# Side-chain changes in a minibinder against a bacterial thioredoxin-like domain

The target, a bacterial protein containing a thioredoxin-like fold domain, has the sequence: MDAVAYIDAEVIGFVNDTLVPLRLAAADPLLGPRYRIKWTPTLLILDAEGVEQYRTLGFYPPQELIPSLLLGIGKARFNQPDRPAACDCFSSIIDRYPASPQAPEALYLNGVSRYIETHDVANLVAIYDRLAAGYPDSPWLTRADPYRLLKK

The starting design, a 91-residue minibinder, has the sequence: MSSEEKRYQKLIELALEAVESIGDPDGKPDFSVEEIFPYLEIAVRYNPNPLMQKIFNLYKEFNSTDPEEEEKKFKEMKELLKEELEKLKKQ

Folding the sequences together gives this model.
Amino acid sequence: MDAVAYIDAEVIGFVNDTLVPLRLAAADPLLGPRYRIKWTPTLLILDAEGVEQYRTLGFYPPQELIPSLLLGIGKARFNQPDRPAACDCFSSIIDRYPASPQAPEALYLNGVSRYIETHDVANLVAIYDRLAAGYPDSPWLTRADPYRLLKK
Amino acid sequence: MSSEEKRYQKLIELALEAVESIGDPDGKPDFSVEEIFPYLEIAVRYNPNPLMQKIFNLYKEFNSTDPEEEEKKFKEMKELLKEELEKLKKQ
Repeated sequence: MDAVAYIDAEVIGFVNDTLVPLRLAAADPLLGPRYRIKWTPTLLILDAEGVEQYRTLGFYPPQELIPSLLLGIGKARFNQPDRPAACDCFSSIIDRYPASPQAPEALYLNGVSRYIETHDVANLVAIYDRLAAGYPDSPWLTRADPYRLLKK
Repeated sequence: MSSEEKRYQKLIELALEAVESIGDPDGKPDFSVEEIFPYLEIAVRYNPNPLMQKIFNLYKEFNSTDPEEEEKKFKEMKELLKEELEKLKKQ
């Protein structure tokens, strides 16, 4: 990721408050091959053991970078697991960045997280209903369609 | 095929896609391990056949600390999901 994405003061504040930021040259002889860096810019979110949890390629406008980072952090927390903390990330995308490309996926994963924590299948049905209402053209609605088998 | 049977087939297709995505160490992480759980729970509730029960039981054992055992379970789950999908296509 080159410097363009870090010009926005809101993005800079979010990164510094939320992450341990690292910048690597694509030609770094040790870490470039380790993480199979083929494209620049590449953004990785790693856990404390250095295991890749999220990857995105290419440039984002500054206003889309924060929801992209929130989604990556949310997925990392989902996989730890820390589902309440993952839901905080996903809810932030849904509430603050509802027009972002990440919002349908955040809504989907938020519902899955709540289902796992409660075992209440109503959370899965709600994924479909909320996606149909807010994001009817999203492939995430198609992914949620089978949850309709739970309606009686 | 009824609309419910089409949804069930799609559910099995999604579960297979998720298992294939997670089991590929070089793949983009489009699915987390825990995304498979709602698919399988719904599938077993809708169609409680022995094959689906076996698949669900394999998933419940995924918290093993042995990476080689986990890879073996992913491969077995993938094959069983393919088998279930093939049965559905013959209906």

The site is a largely helical surface of the target. The binder's first helix lies along target R143, D145, P146, R148 and L149. A loop leads into its second helix, which runs from target F78 and R83, past Y108, Y115 and I116, to L124, Y147, L149 and L150.

All structures and outcomes here are computed predictions, and none has been tested experimentally. Each variant carries one binder mutation and is compared with the best design so far.

## 1. D30->Q

Binder D30, in the loop, only grazes target R143. With glutamine in its place, predicted binding is essentially unchanged, and the starting design stays. Q30 holds no lasting contact with the target, which suggests that the aspartate contributes little in this design.

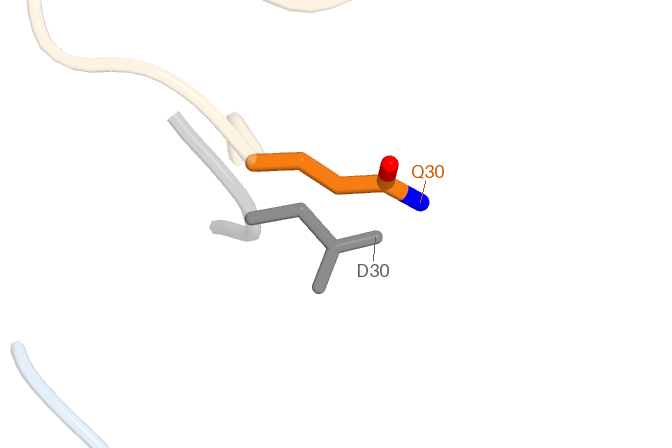
Close-up of D30->Q, with the old side chain gray and the new one orange; target residues, blue in these views, are too distant to be drawn here. Throughout, dashed lines are the polar contacts of just the one model drawn; the text counts only contacts that most of the models share.

## 2. D26->T

Binder D26, also in the loop, has no consistent partner on the target. The threonine variant is level with the starting design and is not kept. T26 likewise stays out of the interface, and binder S32 loses its contact with target F78 at no evident cost.

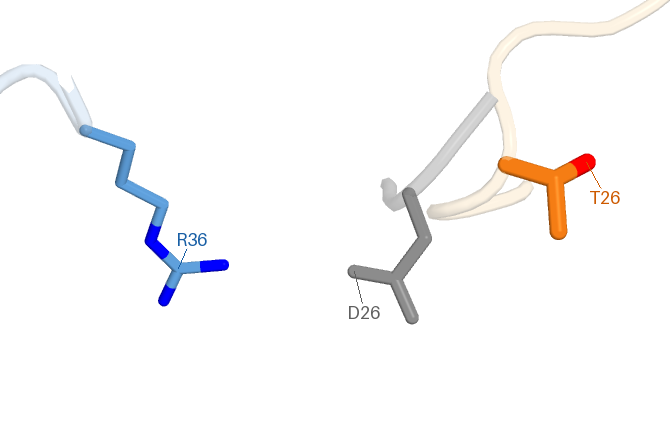
D26->T, shown with target R36.

## 3. P29->I

The binder's loop proline P29 makes no regular contact with the target. Isoleucine leaves the modelled interaction about as strong as before, so proline remains. I29 does reach target P139 and W140, while binder S32 comes away from target F78. A new hydrophobic contact does not necessarily bring a predicted gain.

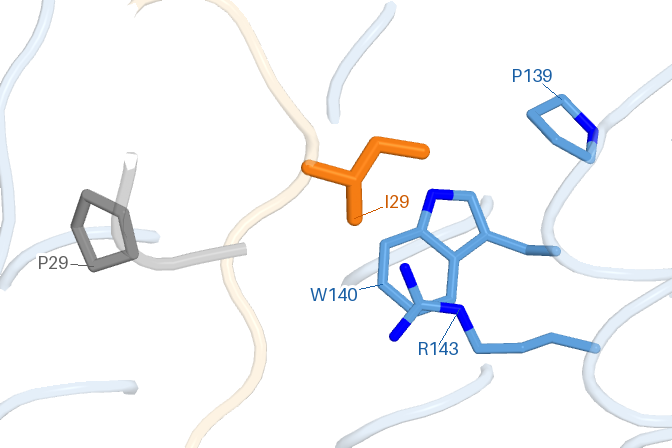
P29->I beside target P139, W140 and R143, with the old binder superimposed on the new pose.

## 4. D26->E

This mutation keeps the charge of binder D26, which lies outside the interface, and adds one methylene group. It is expected neither to help nor to hurt, and is set aside. E26 still finds no stable partner, although binder E41 now rests against target Y115. Together with the threonine result, this suggests a tolerant position.

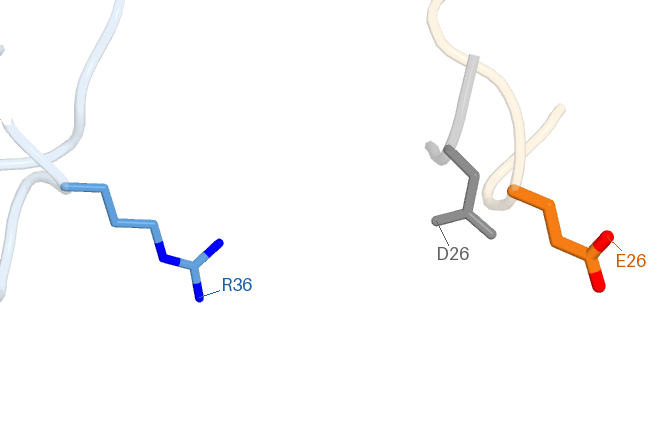
D26->E, shown with target R36.

## 5. E41->H

Binder E41, in the second helix, hydrogen-bonds to target Y115. Histidine gives a comparable predicted binder, and glutamate is retained. H41 preserves the hydrogen bond and also lies against the tyrosine, while the contact between binder S32 and target F78 lapses. A hydrogen-bonding partner for Y115 apparently need not be negatively charged.

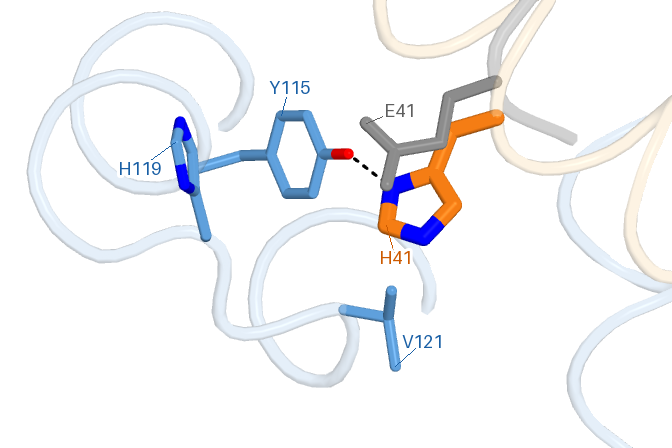
E41->H among target Y115, H119 and V121.

## 6. F31->Y

In the binder's loop, F31 leans against target R143. Adding a hydroxyl to its ring makes no appreciable difference by the score, so the starting design stands. Y31 meets the arginine much as phenylalanine does, and binder R7 picks up target P146. The hydroxyl finds no hydrogen bond on the target, which may be why it adds nothing.

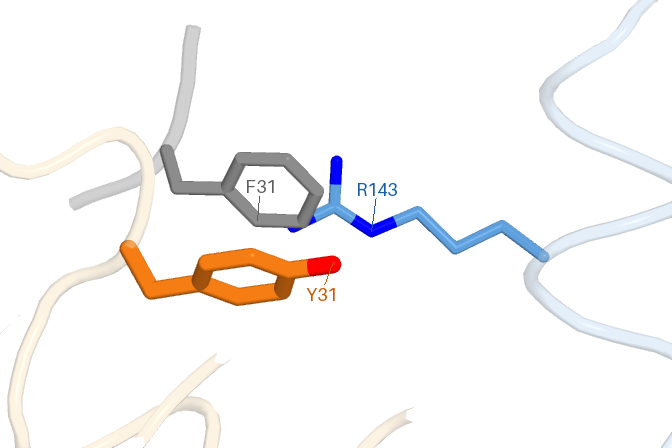
F31->Y next to target R143.

## 7. P38->A

Binder P38 sits in the second helix, against target Y115 and L124. The alanine variant is a better predicted binder and becomes the best design so far.

A38 keeps both contacts and adds target Y147. Elsewhere, binder R7 gains target P146, binder Y8 gains target L149, and binder D30 forms a backbone hydrogen bond with target R143. Binder K10 and S32 lose their contacts with target P146 and F78, respectively, and binder Y39 loses its hydrogen bond to target Y108. Alanine is small and restores the backbone NH that proline lacks, so it plausibly lets the helix settle better into this hydrophobic patch.

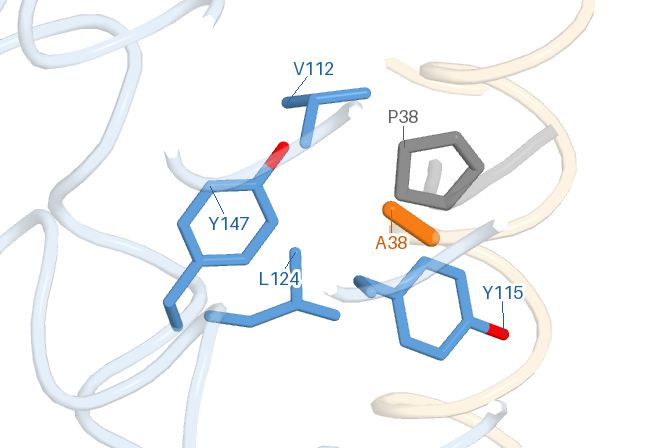
P38->A with target V112, Y115, L124 and Y147.

## 8. R45->E

In the design carrying A38, binder R45 lies across target V121 and L150. Reversing its charge is predicted to weaken binding, and arginine stays. E45 only brushes L150. Binder A38 loses target L124 and Y147, and binder Y8 loses target L149, despite new contacts from binder E4, L14 and S32. Arginine's long aliphatic stem probably covers these nonpolar residues better than a shorter side chain ending in a carboxylate.

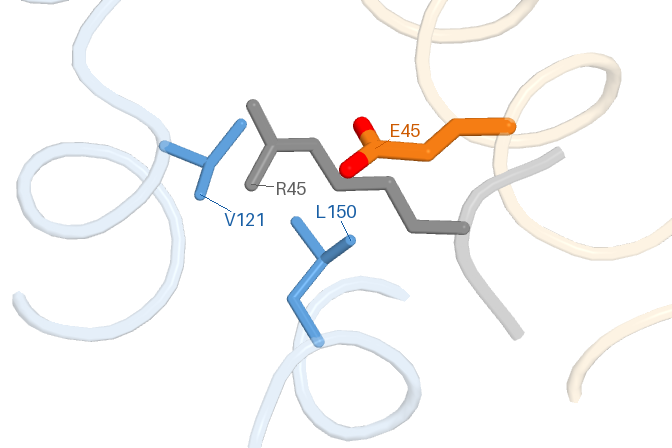
R45->E beside target V121 and L150.

## 9. F31->I

Binder F31, the ring against target R143, is now exchanged for a branched aliphatic side chain. Predicted binding holds steady, and the mutation is not adopted. I31 scarcely reaches the arginine. Since tyrosine and isoleucine both match phenylalanine, an aromatic contact here appears dispensable.

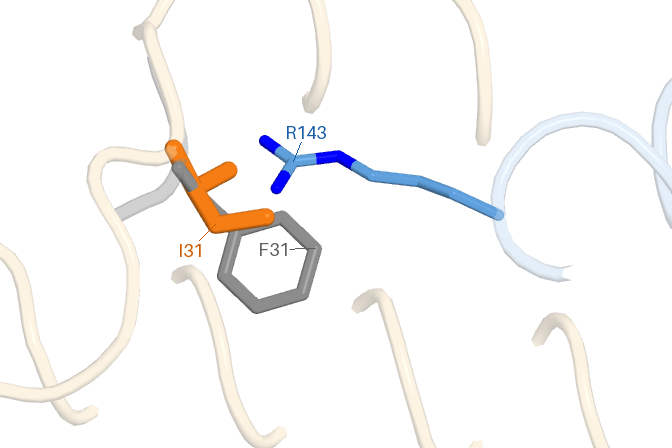
F31->I next to target R143.

## 10. E4->F

Near the start of the binder's first helix, E4 makes only glancing contact with target L149. With phenylalanine the modelled interaction gets much weaker, and the variant is discarded. F4 does settle against L149, and binder Y46 gains a hydrogen bond to that residue's backbone. However, binder R7, Y8 and E41 lose target P146, L149 and V121, respectively. The bulky ring may displace its neighbours, though the contacts do not fully explain so large a decline.

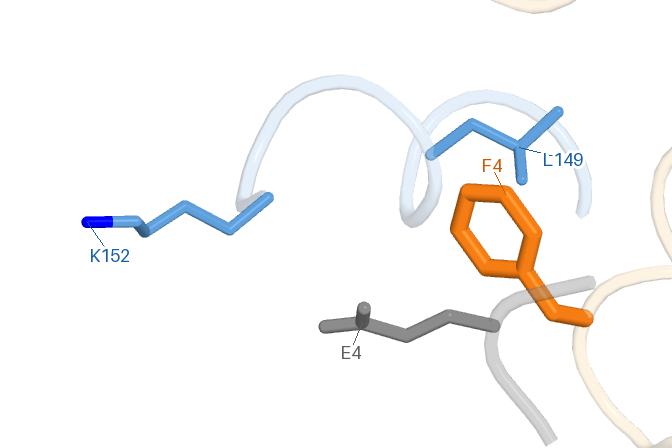
E4->F with target L149 and K152.

## 11. E35->Q

Binder E35, in the second helix, forms a salt bridge with target R143 and both touches and hydrogen-bonds to target Y108. Its neutral counterpart, glutamine, is inferior by the score and is not carried forward. Q35 stays against Y108 but makes neither polar interaction. Because the two side chains are nearly the same size, the loss most likely reflects the missing carboxylate.

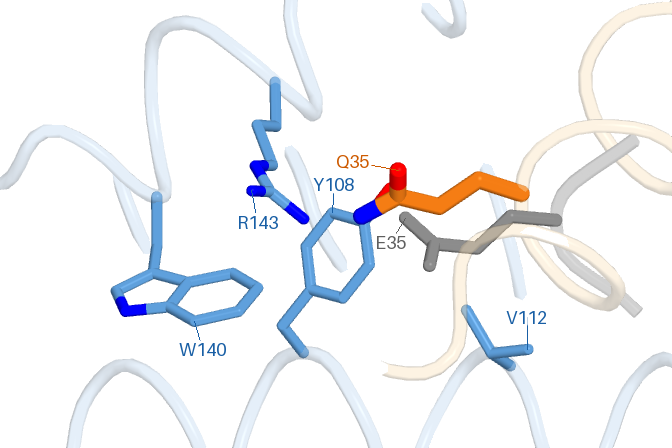
E35->Q among target Y108, V112, W140 and R143.

## 12. E35->F

Binder E35, the polar link to target Y108 and R143, is next replaced by an aromatic ring. The result is a poorer predicted binder, so glutamate remains. F35 spreads over target Y108, L109, V112 and R143, and binder K10 regains target P146. Yet both polar interactions of the glutamate are gone, as are the backbone hydrogen bond from binder D30 to target R143 and the contact of binder A38 with target Y147. Broader packing seems unable to replace the acid.

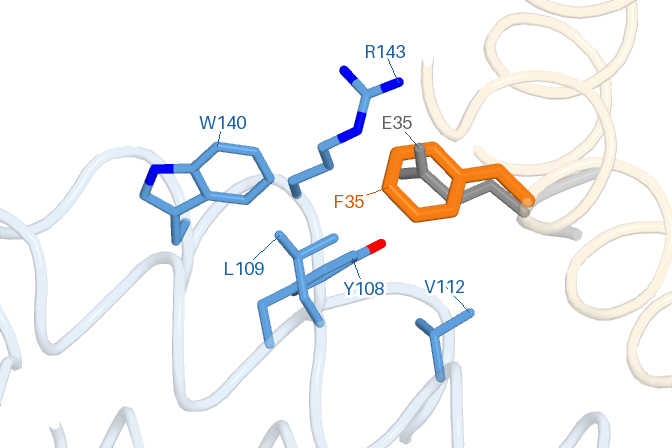
E35->F among target Y108, L109, V112, W140 and R143.

## 13. Y46->A

Binder Y46, farther along the second helix, rests on target L149. Cutting it back to alanine is expected to hurt severely, and the mutation is dropped. The variant cannot be placed reliably on the target, so its contacts cannot be interpreted. The ring may be needed to cover L149, to support the binder's own fold, or both.

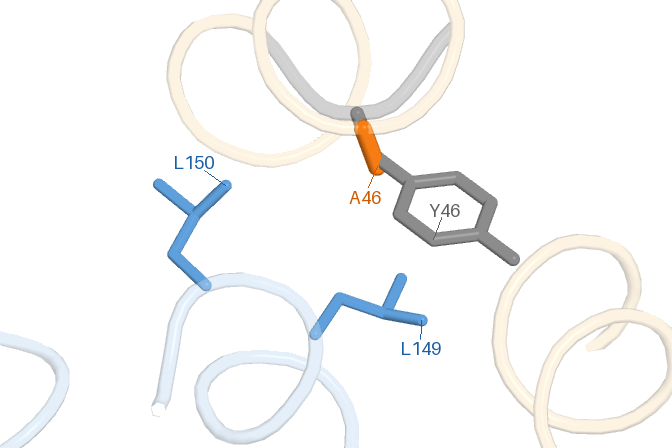
Y46->A near target L149 and L150, with the variant superimposed on the earlier design's pose.

## 14. R7->Q

From the first helix, binder R7 stretches along target D145, P146, R148 and L149. It forms a salt bridge with D145 but also sits near the like charge of R148. Glutamine is predicted to weaken binding and is rejected. Q7 only skims these residues, while binder A38 and R45 lose target Y147 and L150, respectively. Any relief from repulsion appears to be outweighed by the lost reach and salt bridge.

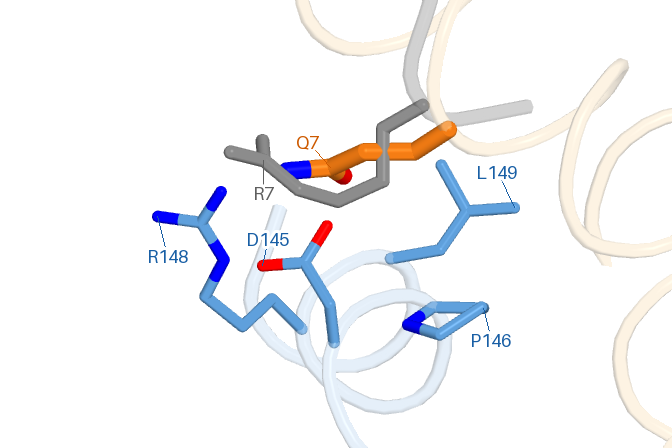
R7->Q with target D145, P146, R148 and L149.

## 15. R7->D

Aspartate reverses the charge of binder R7, which pairs with target D145 and neighbours target R148. The modelled interaction gets weaker, and arginine is kept. D7 forms a salt bridge with R148 and still touches target L149, but gives up D145 and P146. Binder Y8, A38 and R45 also shed contacts. Both replacements are shorter and lack the positive charge, so length and pairing with D145 may each matter.

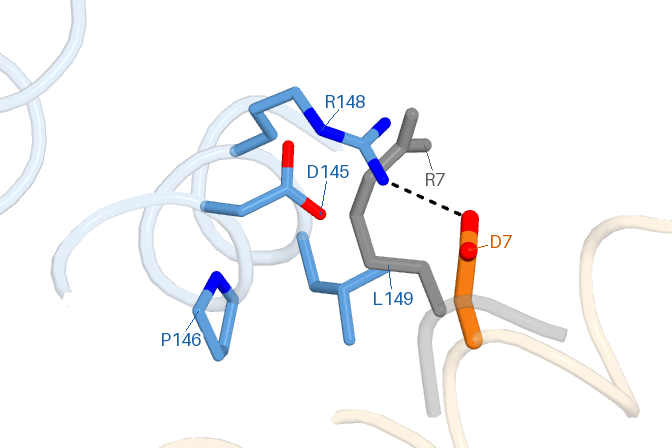
R7->D with target D145, P146, R148 and L149.

## 16. E34->D

Early in the second helix, binder E34 contacts target F78, R83 and I116 and forms a salt bridge with R83. Shortening it to aspartate yields an equivalent predicted binder, so the best design so far is unchanged. D34 keeps the salt bridge and still meets F78 and I116. Binder S32 regains target F78, whereas binder A38, E41 and R45 lose some packing. Either acid seems able to serve R83.

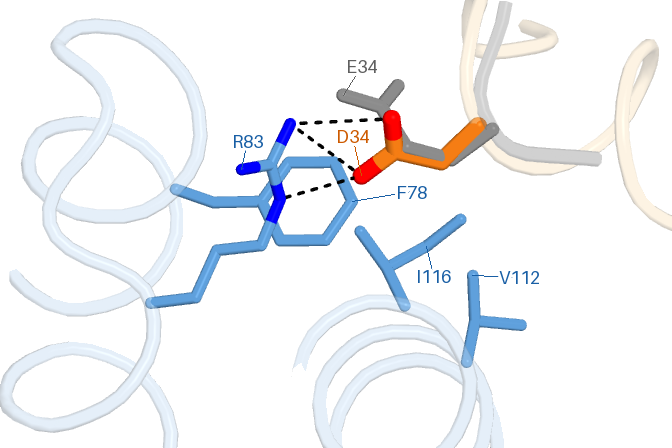
E34->D among target F78, R83, V112 and I116.

## 17. F37->E

In the design carrying A38, binder F37 of the second helix has only marginal contact with target Y115 and I116. Glutamate is predicted to strengthen binding, and it joins A38 in the best design so far. E37 rests against I116, and binder D30 gains a salt bridge with target R143. A flexible polar side chain may suit this position better than a poorly buried ring. E37 makes no salt bridge with the target itself, so the benefit could be partly indirect.

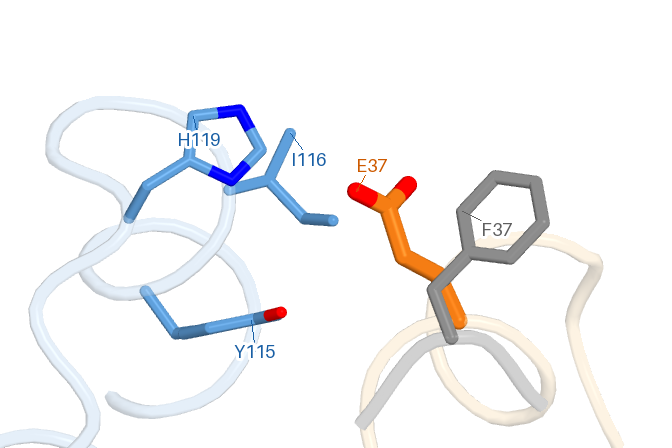
F37->E with target Y115, I116 and H119.

## 18. I42->V

Binder I42, in the second helix, sits in a hydrophobic patch formed by target V121, L124, Y147, L149 and L150. Valine, one carbon smaller, is superior by the score and is kept. V42 retains Y147, L149 and L150 but no longer reaches V121 or L124. The smaller side chain may fit with less crowding, although the contacts alone do not account for the gain.

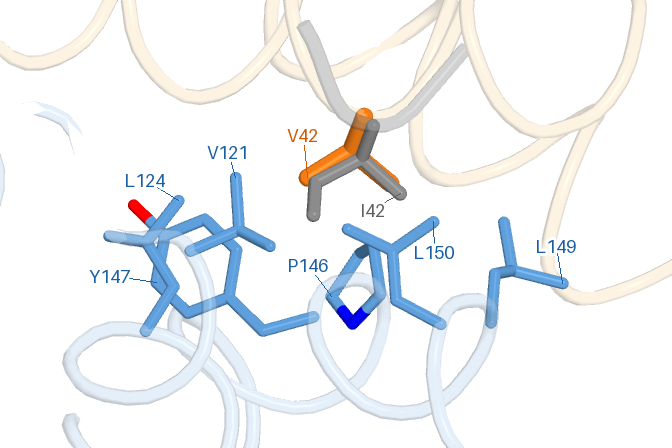
I42->V among target V121, L124, P146, Y147, L149 and L150.

## What the target wants from a binder

The best design overall combines P38->A, F37->E and I42->V. It is a far better predicted binder than the starting design, and its interface is modelled with confidence.

Its sequence is: MSSEEKRYQKLIELALEAVESIGDPDGKPDFSVEEIEAYLEVAVRYNPNPLMQKIFNLYKEFNSTDPEEEEKKFKEMKELLKEELEKLKKQ

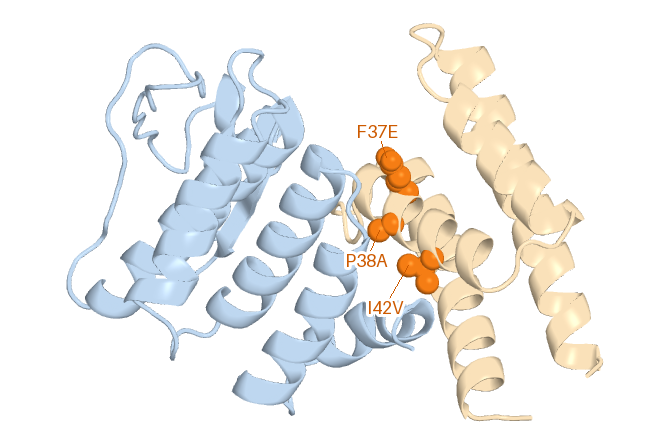
The final complex, with the target pale blue, the binder pale orange and the side chains that differ from the start as orange spheres.

The predictions favor compact nonpolar side chains where the second helix meets the target's hydrophobic surface: alanine at binder position 38 against target Y115, L124 and Y147, and valine at 42 against target Y147, L149 and L150. Beside these they favor larger residues, with binder R45 covering target V121 and L150 and binder Y46 covering target L149. At binder position 37, next to target I116, glutamate is preferred to phenylalanine.

Among polar contacts, the predictions favor binder R7 paired with target D145, and binder E35 paired with target R143 and Y108. Either acid at binder position 34 serves target R83, and glutamate or histidine at 41 serves target Y115. Binder loop positions 26, 29, 30 and 31 tolerate the replacements tried.

The changes predicted to do most harm are removing the ring of binder Y46 and placing phenylalanine at binder position 4. Removing the acid at 35, or exchanging either arginine at 7 or 45 for a shorter neutral or acidic residue as tried here, is also best avoided. On this target, extra contact alone is a poor guide to predicted binding.